# Tuning a minibinder against a HEPN domain protein

The target is a HEPN domain-containing protein from the DPANN group, possibly just one domain of it: MLKDEIKIDLKRAQEALKSAERNLQQEDLLTAANRLFVACENIAYVLLKSKFGSSSISRIKVLTRLGEINKEAKNLYTESYDLRVQADYGRQAKVTSLTKENMKNSLEKVKKLIEKTSLAISKDEEQKDDETEYSE

The starting design is an 86-residue minibinder: GEVNLTQTEDEDGQTVTDEATFDPGDPEAVVEEVRAAVEDVREEWDIDPDAFVDDFAMALSRALDKVKEAGADSGDDDLTVRFANQ

Predicted structure:
């Protein structure tokens, strides 16, 4: 069911973010950047599924649709991609260099995005509770 | 569209340059053309097609953003993007 898929993606984003935080605290920038990008991918899936009923499978379609519905999310997706390819492949930074300070800043922005998205999902569930069944 | 891949090698290593023309109304089509072209040379050039195509998609997205910022509405004309995997 689509709502279950969204909850799974959201949980994956939250878990990836926690992993990025732990690795950053241990000064493992390479692992932290990788996990941060995984968090951004999963929050993108949440946003796309919430808006369009499905997520896209191609990178270019994810980027274009995300930019249409949430520019902040597209910017963080792009930023975290830049950090990840520096970490995984040793590429030169396009915009954001892989440093501890930049990782801290990016991670905090992604955390806020995930929190906002999580709250929005919770509000939708509260509105649906007009038809609720209590079970214990 | 048209895809031209070239390989150059210098003291810093190999660089693969992609120059592709694309229909801004169907950007996924050119991504698939680039993937097919990279697959043809993957072993000879020792290139990862998934990584290259992902980088190309990022460059393509930036090109599309620039078209939107300029207010271009040329639905008939193909556009050109150039990407190098440095």
């Amino acid at each position: 069911m689509l709502k279950d898929e969204i909850k799974i993606d959201l949980k994956r984003a939250q878990e990836a973010l926690k992993s990025a935080e732990r690795n950053l605290q241990q000064e493992d920038l390479l692992t932290a950047a990788n996990r941060l990008f995984v968090a951004c991918e999963n929050i993108a899936y949440v946003l796309l599924k919430s808006k369009f009923g499905s997520s896209s499978i191609s990178r270019i379609k994810v980027l274009t649709r995300l930019g249409e519905i949430n520019k902040e999310a597209k910017n963080l997706y792009t930023e975290s991609y830049d950090l990840r390819v520096q970490a995984d492949y040793g590429r030169q930074a396009k915009v954001t260099s892989l440093t501890k300070e930049n990782m801290k800043n990016s991670l905090e922005k992604v955390k806020k995005l995930i929190e906002k998205t999580s709250l929005a999902i919770s509000k939708d569930e509260e509105q649906k509770d007009d038809e609720t069944e209590y079970s214990e | 569209g048209e895809v031209n891949l070239t390989q150059t090698e210098d003291e810093d290593g190999q660089t693969v340059t992609d120059e592709a023309t694309f229909d801004p109304g169907d950007p996924e089509a050119v991504v698939e053309e680039v993937r097919a072209a990279v697959e043809d040379v993957r072993e000879e050039w020792d290139i990862d097609p998934d990584a290259f195509v992902d980088d190309f998609a990022m460059a393509l997205s930036r090109a599309l953003d620039k078209v939107k910022e300029a207010g271009a509405d040329s639905g008939d004309d193909d556009l050109t993007v150039r990407f190098a995997n440095q």

The site combines hydrophobic and aromatic target residues (I60, L63, Y81, Y89) with basic ones (R59, K74, R91, K94). Binder helix 2 supplies most of the contacts, while helix 1 reaches target S58 and I60. All structures and binding effects here are computed, not measured in a lab. Each trial modifies the running best, which is initially the starting design.

## Trial 1: E28L+M58Y+S61N

Following E28L+M58Y+S61N, the complex is predicted to be far less stable, and the model cannot place the binder reliably. Binder E28 in helix 1 originally hydrogen-bonds to target S58, which a leucine side chain cannot do. In helix 2, M58 lies against target R59, L63, T78 and Y81, and S61 hydrogen-bonds to target K74. A rigid tyrosine may fit poorly where flexible methionine sits, though any of the three changes could be responsible.

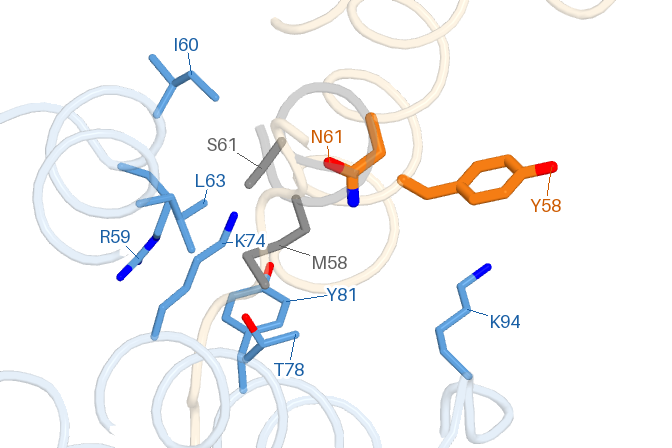
M58Y and S61N overlaid on the earlier pose near target R59, L63, K74 and Y81, with old side chains gray, new ones orange and target residues blue. Each close-up shows one of several predicted models, with close polar atoms joined by dashes; the description keeps to bonds found in a majority of the models.

## Trial 2: A57Y+M58Y+L60F

When A57Y+M58Y+L60F is introduced, the modelled complex is much weaker and has no trustworthy pose. Binder A57 normally rests on target R59 and I60, and binder L60 also touches I60. Together with the tyrosine at 58, this puts three rings on a short stretch of helix 2, so crowding is a plausible cause.

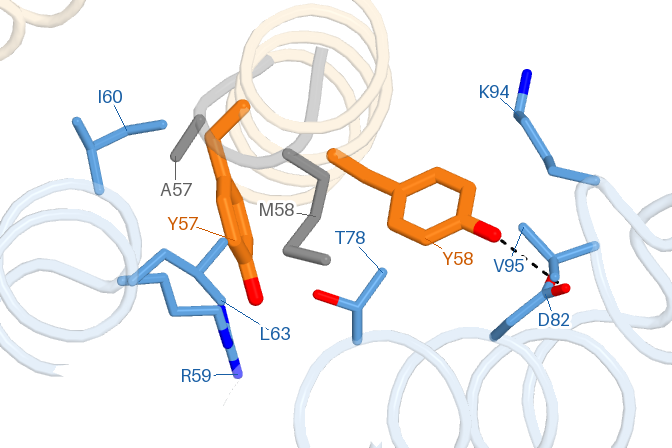
M58Y and A57Y with target R59, I60, L63 and T78.

## Trial 3: D55L+L64H+Q86E

The D55L+L64H+Q86E variant shows sharply reduced predicted binding, with its position on the target uncertain. Binder D55 in helix 2 hydrogen-bonds to target Y81 and forms a salt bridge with R91, and leucine removes the carboxylate that this pairing needs. That makes it the main suspect, since binder L64 only grazes target I60 and T64, and the terminal Q86 only brushes R91 and Q92.

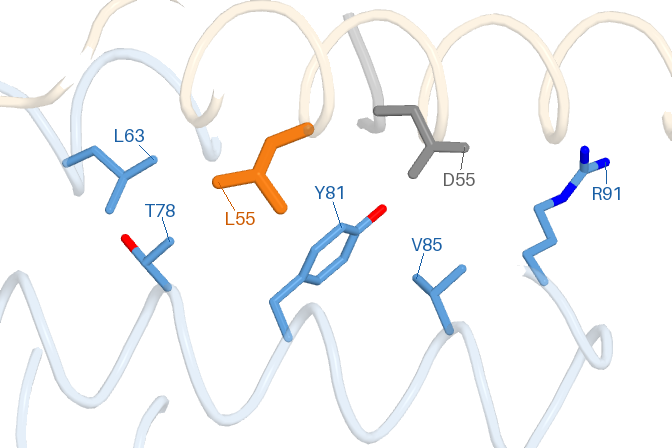
D55L with target Y81, V85 and R91.

## Trial 4: E28W+M58I+D65Q

Following E28W+M58I+D65Q, computed stability of the complex falls steeply, and no dependable pose emerges. Tryptophan replaces the glutamate that bonds to target S58, and neutral glutamine cannot keep the salt bridge from binder D65 to target K74. Isoleucine is hydrophobic like methionine, but it is shorter and branches near the backbone, so it may not reach the same surface.

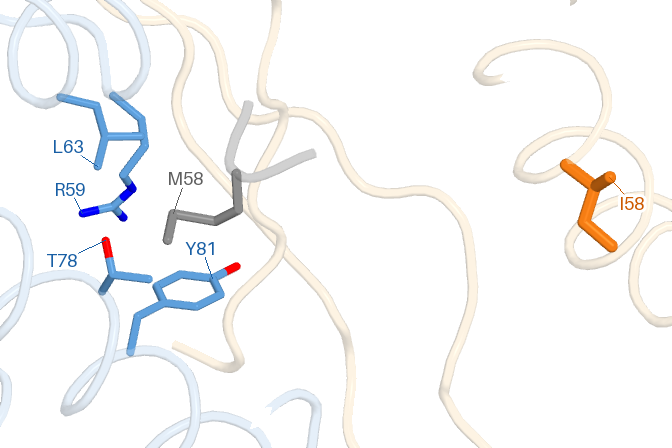
M58I overlaid on the earlier pose, with target R59, L63, T78 and Y81.

## Trial 5: D54E+S61Y+R62W

With D54E+S61Y+R62W, the complex is predicted to be far weaker, and the docking is unresolved. Binder D54 pairs with target R59 and leans on Y81; glutamate keeps the charge but moves it outward. Tyrosine is much bulkier than the serine beside target L63 and K74. Removing binder R62 should relieve repulsion from target K94, but any such benefit does not rescue this combination.

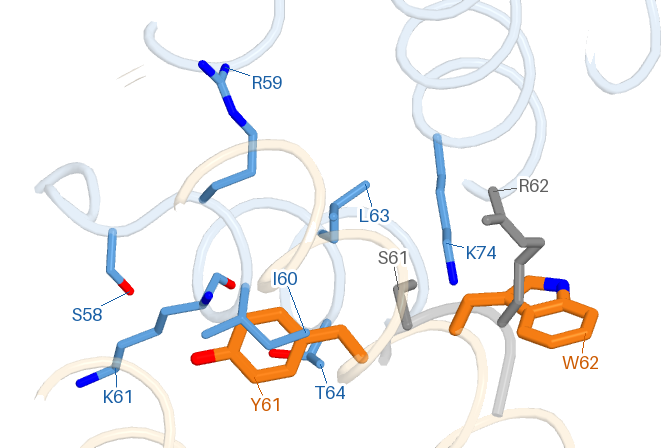
S61Y and R62W overlaid on the earlier pose, with target I60, L63, T64 and K74.

## Trial 6: P27I+E28F+V31Y

The P27I+E28F+V31Y variant is expected to bind much less well and yields no credible pose. All three original residues sit in binder helix 1 and touch target I60, with E28 also bonding to S58. Larger hydrophobic groups can bury more surface, but here they may overfill the space around one isoleucine while giving up a polar contact.

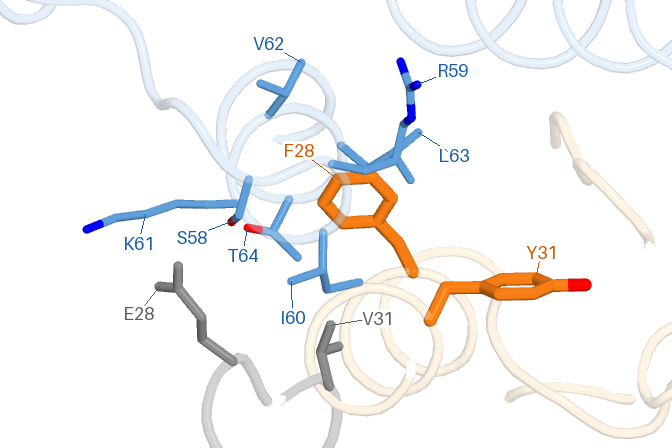
E28F and V31Y overlaid on the earlier pose, with target S58, I60 and K61.

## Trial 7: S61D+K66A

Following S61D+K66A, the complex is predicted to be more stable. Binder D61 keeps serine's contact with target L63 and turns the hydrogen bond with K74 into a salt bridge. That lysine now has two acidic partners, binder D61 and D65. Elsewhere, binder Q86 gains a backbone-to-backbone hydrogen bond with target Q92.

Position 66 of helix 2 has no lasting target contact as either lysine or alanine. The new charge pair is the likeliest explanation, although removing a positive charge from the binder could also help at this basic site. Both substitutions enter the running best.

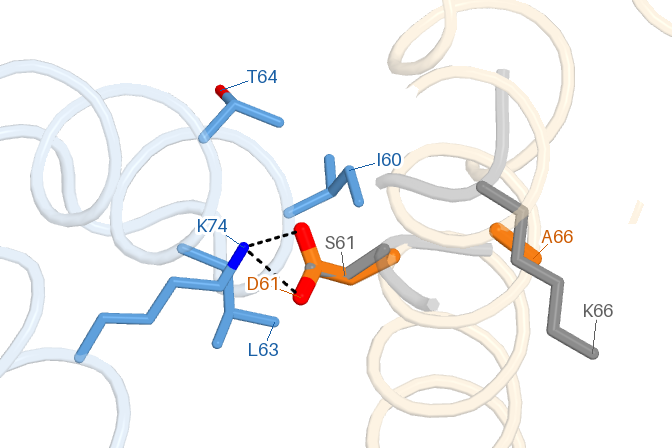
S61D and K66A with target I60, L63, T64 and K74.

## Trial 8: G1Q+Q14E+W45F

When G1Q+Q14E+W45F is introduced, the computed complex is far weaker and its arrangement is uncertain. These binder positions lie at the N-terminus, in strand 2 and in helix 1, and none touches the target consistently. The contacts do not explain the result. Shrinking the tryptophan might disturb the binder's own packing, but that is a guess.

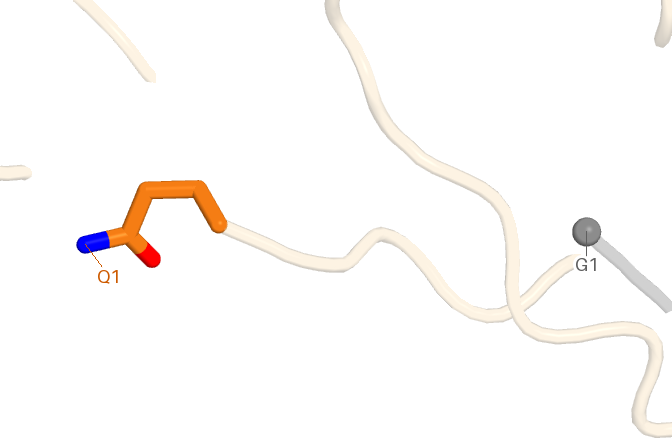
G1Q overlaid on the earlier pose, with no target residue near enough to draw.

## Trial 9: V16I+A51L

The V16I+A51L variant shows a large drop in predicted binding and cannot be docked with confidence. Binder V16 is in strand 2, without a regular target partner, while A51 in helix 2 rests on target Y89. Leucine is chemically a reasonable neighbor for an aromatic ring, so the contacts give no clear cause, and this pair cannot tell us how either substitution behaves alone.

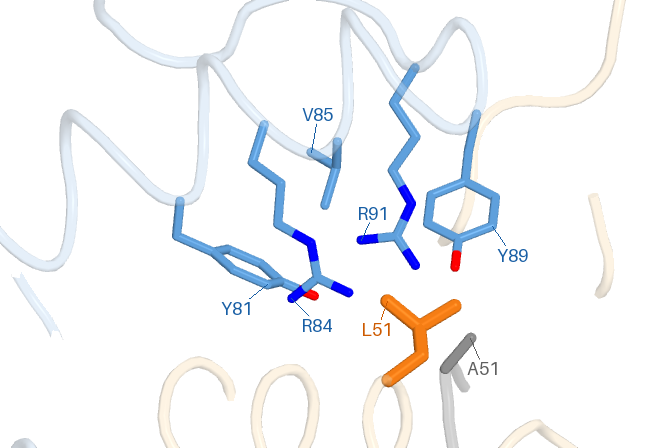
A51L with target Y81, R84, Y89 and R91.

## Trial 10: T8I+D40Q+D78T

Following T8I+D40Q+D78T, the modelled complex is much less stable, again without a reliable pose. The binder positions are in strand 1, helix 1 and a loop, none in sustained contact with the target. Losing two acids might reduce attraction to the basic site, or the fold might suffer, but no direct contact accounts for the outcome.

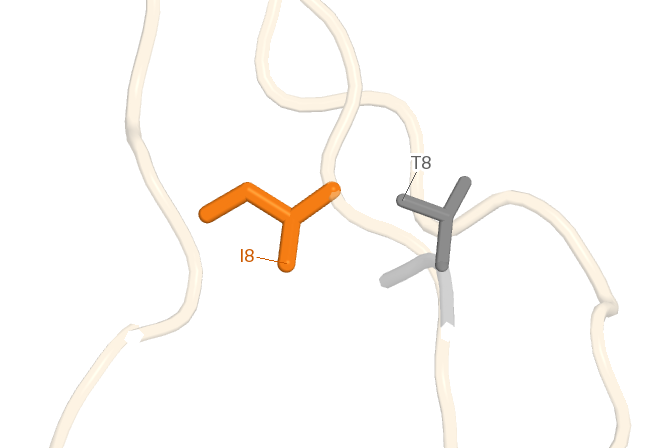
T8I overlaid on the earlier pose, with no target residue in drawing range.

## Trial 11: P27A+M58L+R62M

With P27A+M58L+R62M, the predicted complex is far weaker, and the binder finds no convincing placement. Alanine trims the proline that meets target I60. Leucine at 58 must cover the four target residues that methionine touches, using a shorter, forked side chain. Binder R62 only skims target K94 in the running best, so the first two changes are easier to rationalize, though neither is isolated.

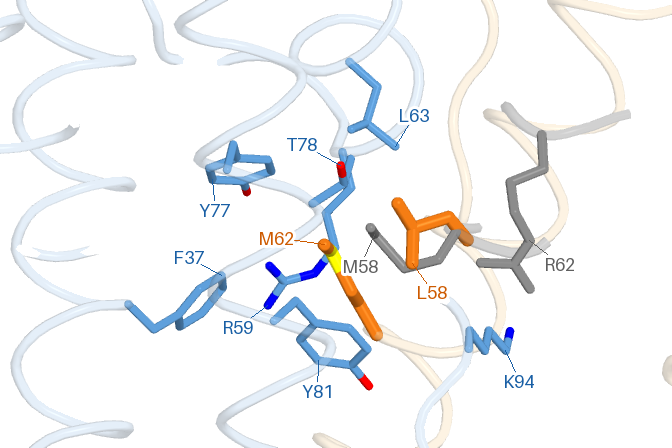
M58L and R62M with target R59, L63, T78, Y81 and K94.

## Trial 12: E28F+D55K+M58A

The E28F+D55K+M58A variant has greatly reduced computed binding and no settled pose. In the running best, binder E28 bonds to target S58, touches I60 and forms a salt bridge with K61; phenylalanine can make neither polar interaction. D55K replaces the partner of target R91 with a like charge, and M58A removes most of a central packing side chain. Each could plausibly do damage alone.

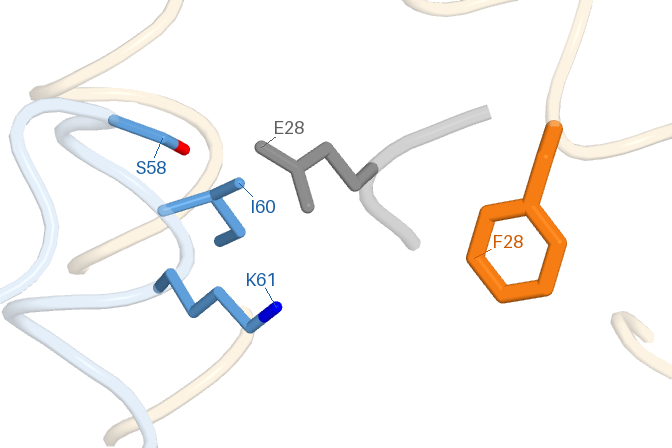
E28F overlaid on the earlier pose, with target S58, I60 and K61.

## Trial 13: P27A+A51V+D65N

Following P27A+A51V+D65N, the complex is expected to be far less stable, with its geometry in doubt. Asparagine is about the size of aspartate but lacks the charge that binder D65 offers target K74. The other substitutions alter the packing against target I60 and Y89, and valine is also less comfortable in a helix than alanine. The lost salt bridge is therefore just one candidate.

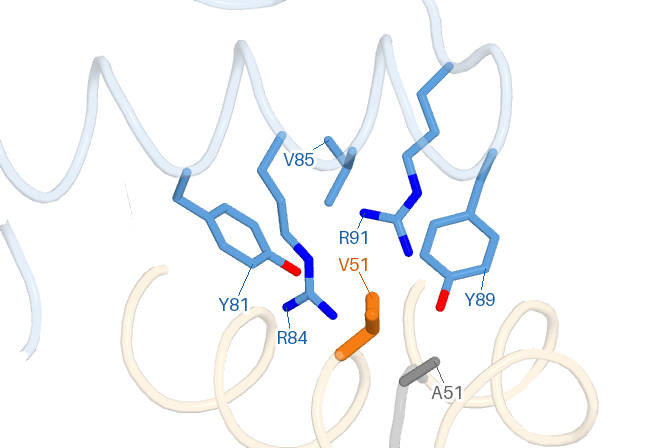
A51V with target Y81, V85, Y89 and R91.

## Trial 14: E44D+A51L+A63E

When E44D+A51L+A63E is introduced, the complex is predicted to be tighter. Binder L51 rests on target Y89 as alanine did, presumably offering the ring more hydrophobic surface. Positions 44 in helix 1 and 63 in helix 2 have no persistent target contact before or after, although E63 adds a negative charge that might suit the basic site. All three are carried into the running best.

Compare trial 9, where A51L comes with V16I and the prediction is far worse. Leucine at 51 is evidently tolerated in the right company, which casts suspicion on V16I without showing that leucine alone drives this gain.

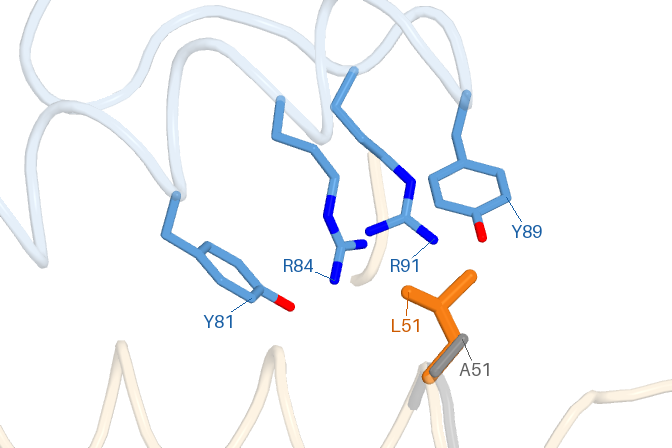
A51L with target Y81, R84, Y89 and R91.

## Trial 15: E28T+D61F

The E28T+D61F variant shows much poorer predicted binding, and no pose can be trusted. Binder E28 now bonds to target S58 and lies against K61, and threonine may be too short to do the same. Phenylalanine at 61 could in principle pack on target L63, but it trades the salt bridge with K74 for a bulky ring. Neither aromatic tried at 61 has appeared in a favorable combination.

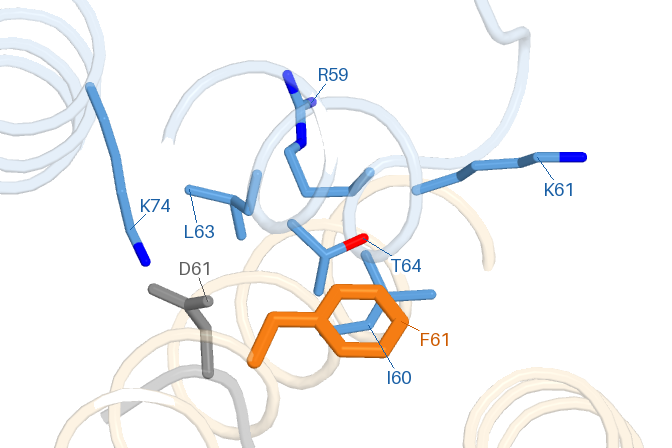
D61F overlaid on the earlier pose, with target I60, L63, T64 and K74.

## Trial 16: E28P+L51F+D65E

Following E28P+L51F+D65E, the computed complex is far less stable and its pose is unreliable. Proline removes the side-chain bond to target S58 and constrains the backbone of helix 1 right after binder P27. Phenylalanine enlarges the group facing target Y89, while glutamate lengthens an acid paired with K74. Those two changes look milder, but their effects cannot be separated from the proline's.

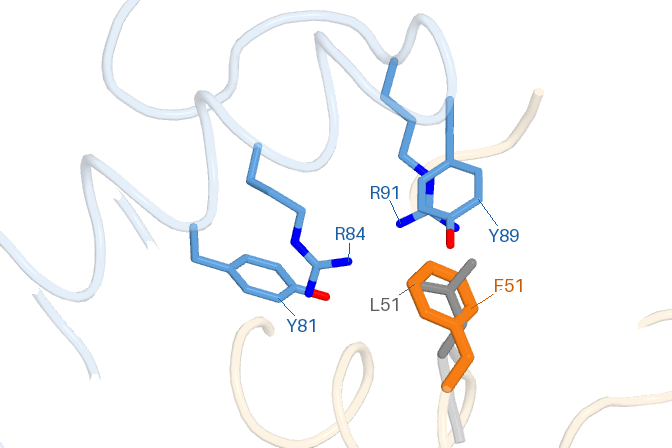
L51F with target Y81, R84, Y89 and R91.

## Trial 17: R62Q+N85W

With R62Q+N85W, the complex is predicted to be weaker, though it keeps a defined pose. Binder Q62 only grazes target K94, as arginine did, and W85 in the terminal loop makes just as little contact with target R91 as asparagine. Binder E28 picks up packing on target I60, but the backbone hydrogen bond from binder Q86 to target Q92 disappears. The tryptophan may shift the tail without finding a useful surface of its own.

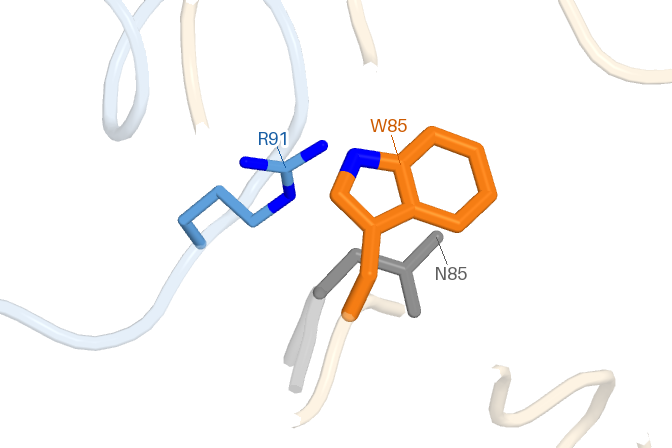
N85W with target R91.

## Trial 18: E28K+L64F+N85M

The E28K+L64F+N85M variant is modelled as binding far less well, with no clear placement on the target. Lysine at 28 would put a positive charge beside target K61, in place of the acid that bonds to S58, so repulsion is a reasonable inference. Binder L64 only lightly touches target I60 and T64, and N85 hardly reaches R91, leaving little basis for judging their replacements.

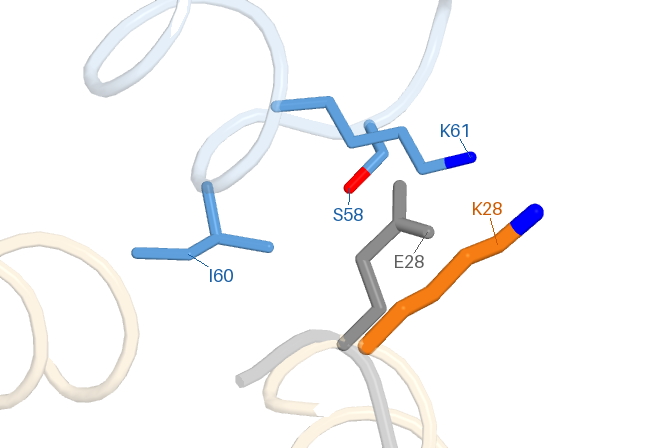
E28K with target S58, I60 and K61.

## Trial 19: D61E+R62K

Following D61E+R62K, the complex is predicted to be less stable, although the pose remains defined. Binder E61 keeps the salt bridge with target K74 and the contact with L63, and adds packing on I60 and K74. Binder D65 also gains a salt bridge with target K71. Meanwhile, binder K62 no longer reaches target K94, and the Q86 backbone bond to target Q92 is lost.

Extra contacts do not guarantee a better prediction. The longer acid may nudge the binder out of position, but this trial and trial 17 both replace R62 and both lose the tail bond, so the arginine may matter indirectly.

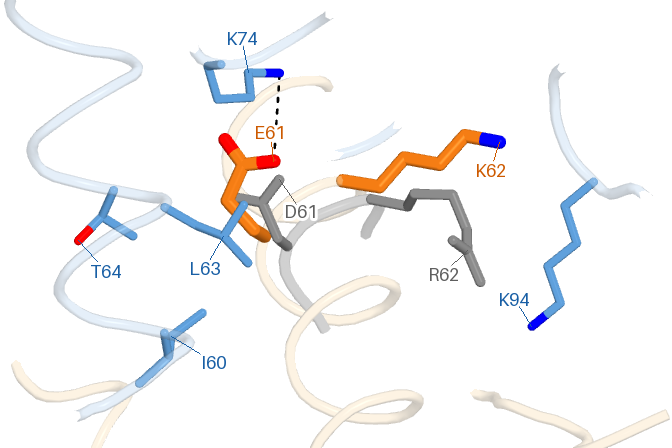
D61E and R62K with target I60, L63, K74 and K94.

## The best design and what the target favors

The overall best comes from trial 14 and carries E44D+A51L+S61D+A63E+K66A. It has a confidently modelled interface and is predicted to bind far better than the starting design.

Its sequence is: GEVNLTQTEDEDGQTVTDEATFDPGDPEAVVEEVRAAVEDVREDWDIDPDLFVDDFAMALDRELDAVKEAGADSGDDDLTVRFANQ

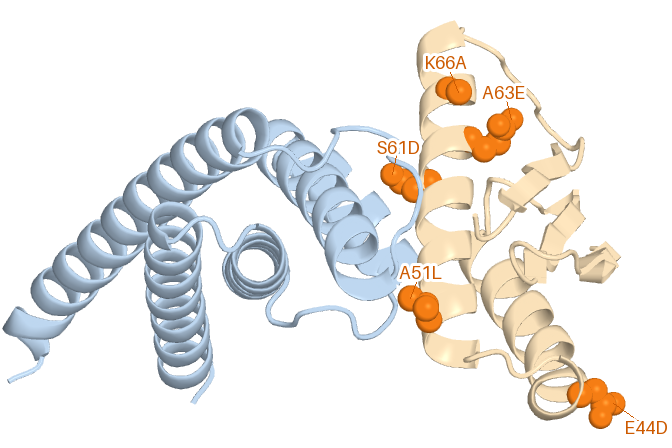
The whole final complex, with the target pale blue, the binder pale orange and side chains changed from the start as orange spheres.

The predictions favor short acids on binder helix 2 facing the target's basic residues: D54 for R59, D55 for R91 and the hydroxyl-bearing Y81, and both D61 and D65 for K74. Among them, flexible M58 spans target R59, L63, T78 and Y81, and every combination that replaces it fares far worse.

Around target I60, they favor the modest nonpolar side chains of binder P27, V31, A57 and L60. Binder E28 supplies a hydrogen bond to target S58, and leucine at 51 suits target Y89. The tail does best when its backbone bonds to target Q92, an arrangement seen with R62 and N85 retained.

The predictions argue against crowding the interface with aromatics, neutralizing or reversing its acids, and assuming that a longer acid is equivalent or that positions without target contacts are free to change. Since every trial combines substitutions, these preferences are inferred from groups of changes and remain unproven for any single residue.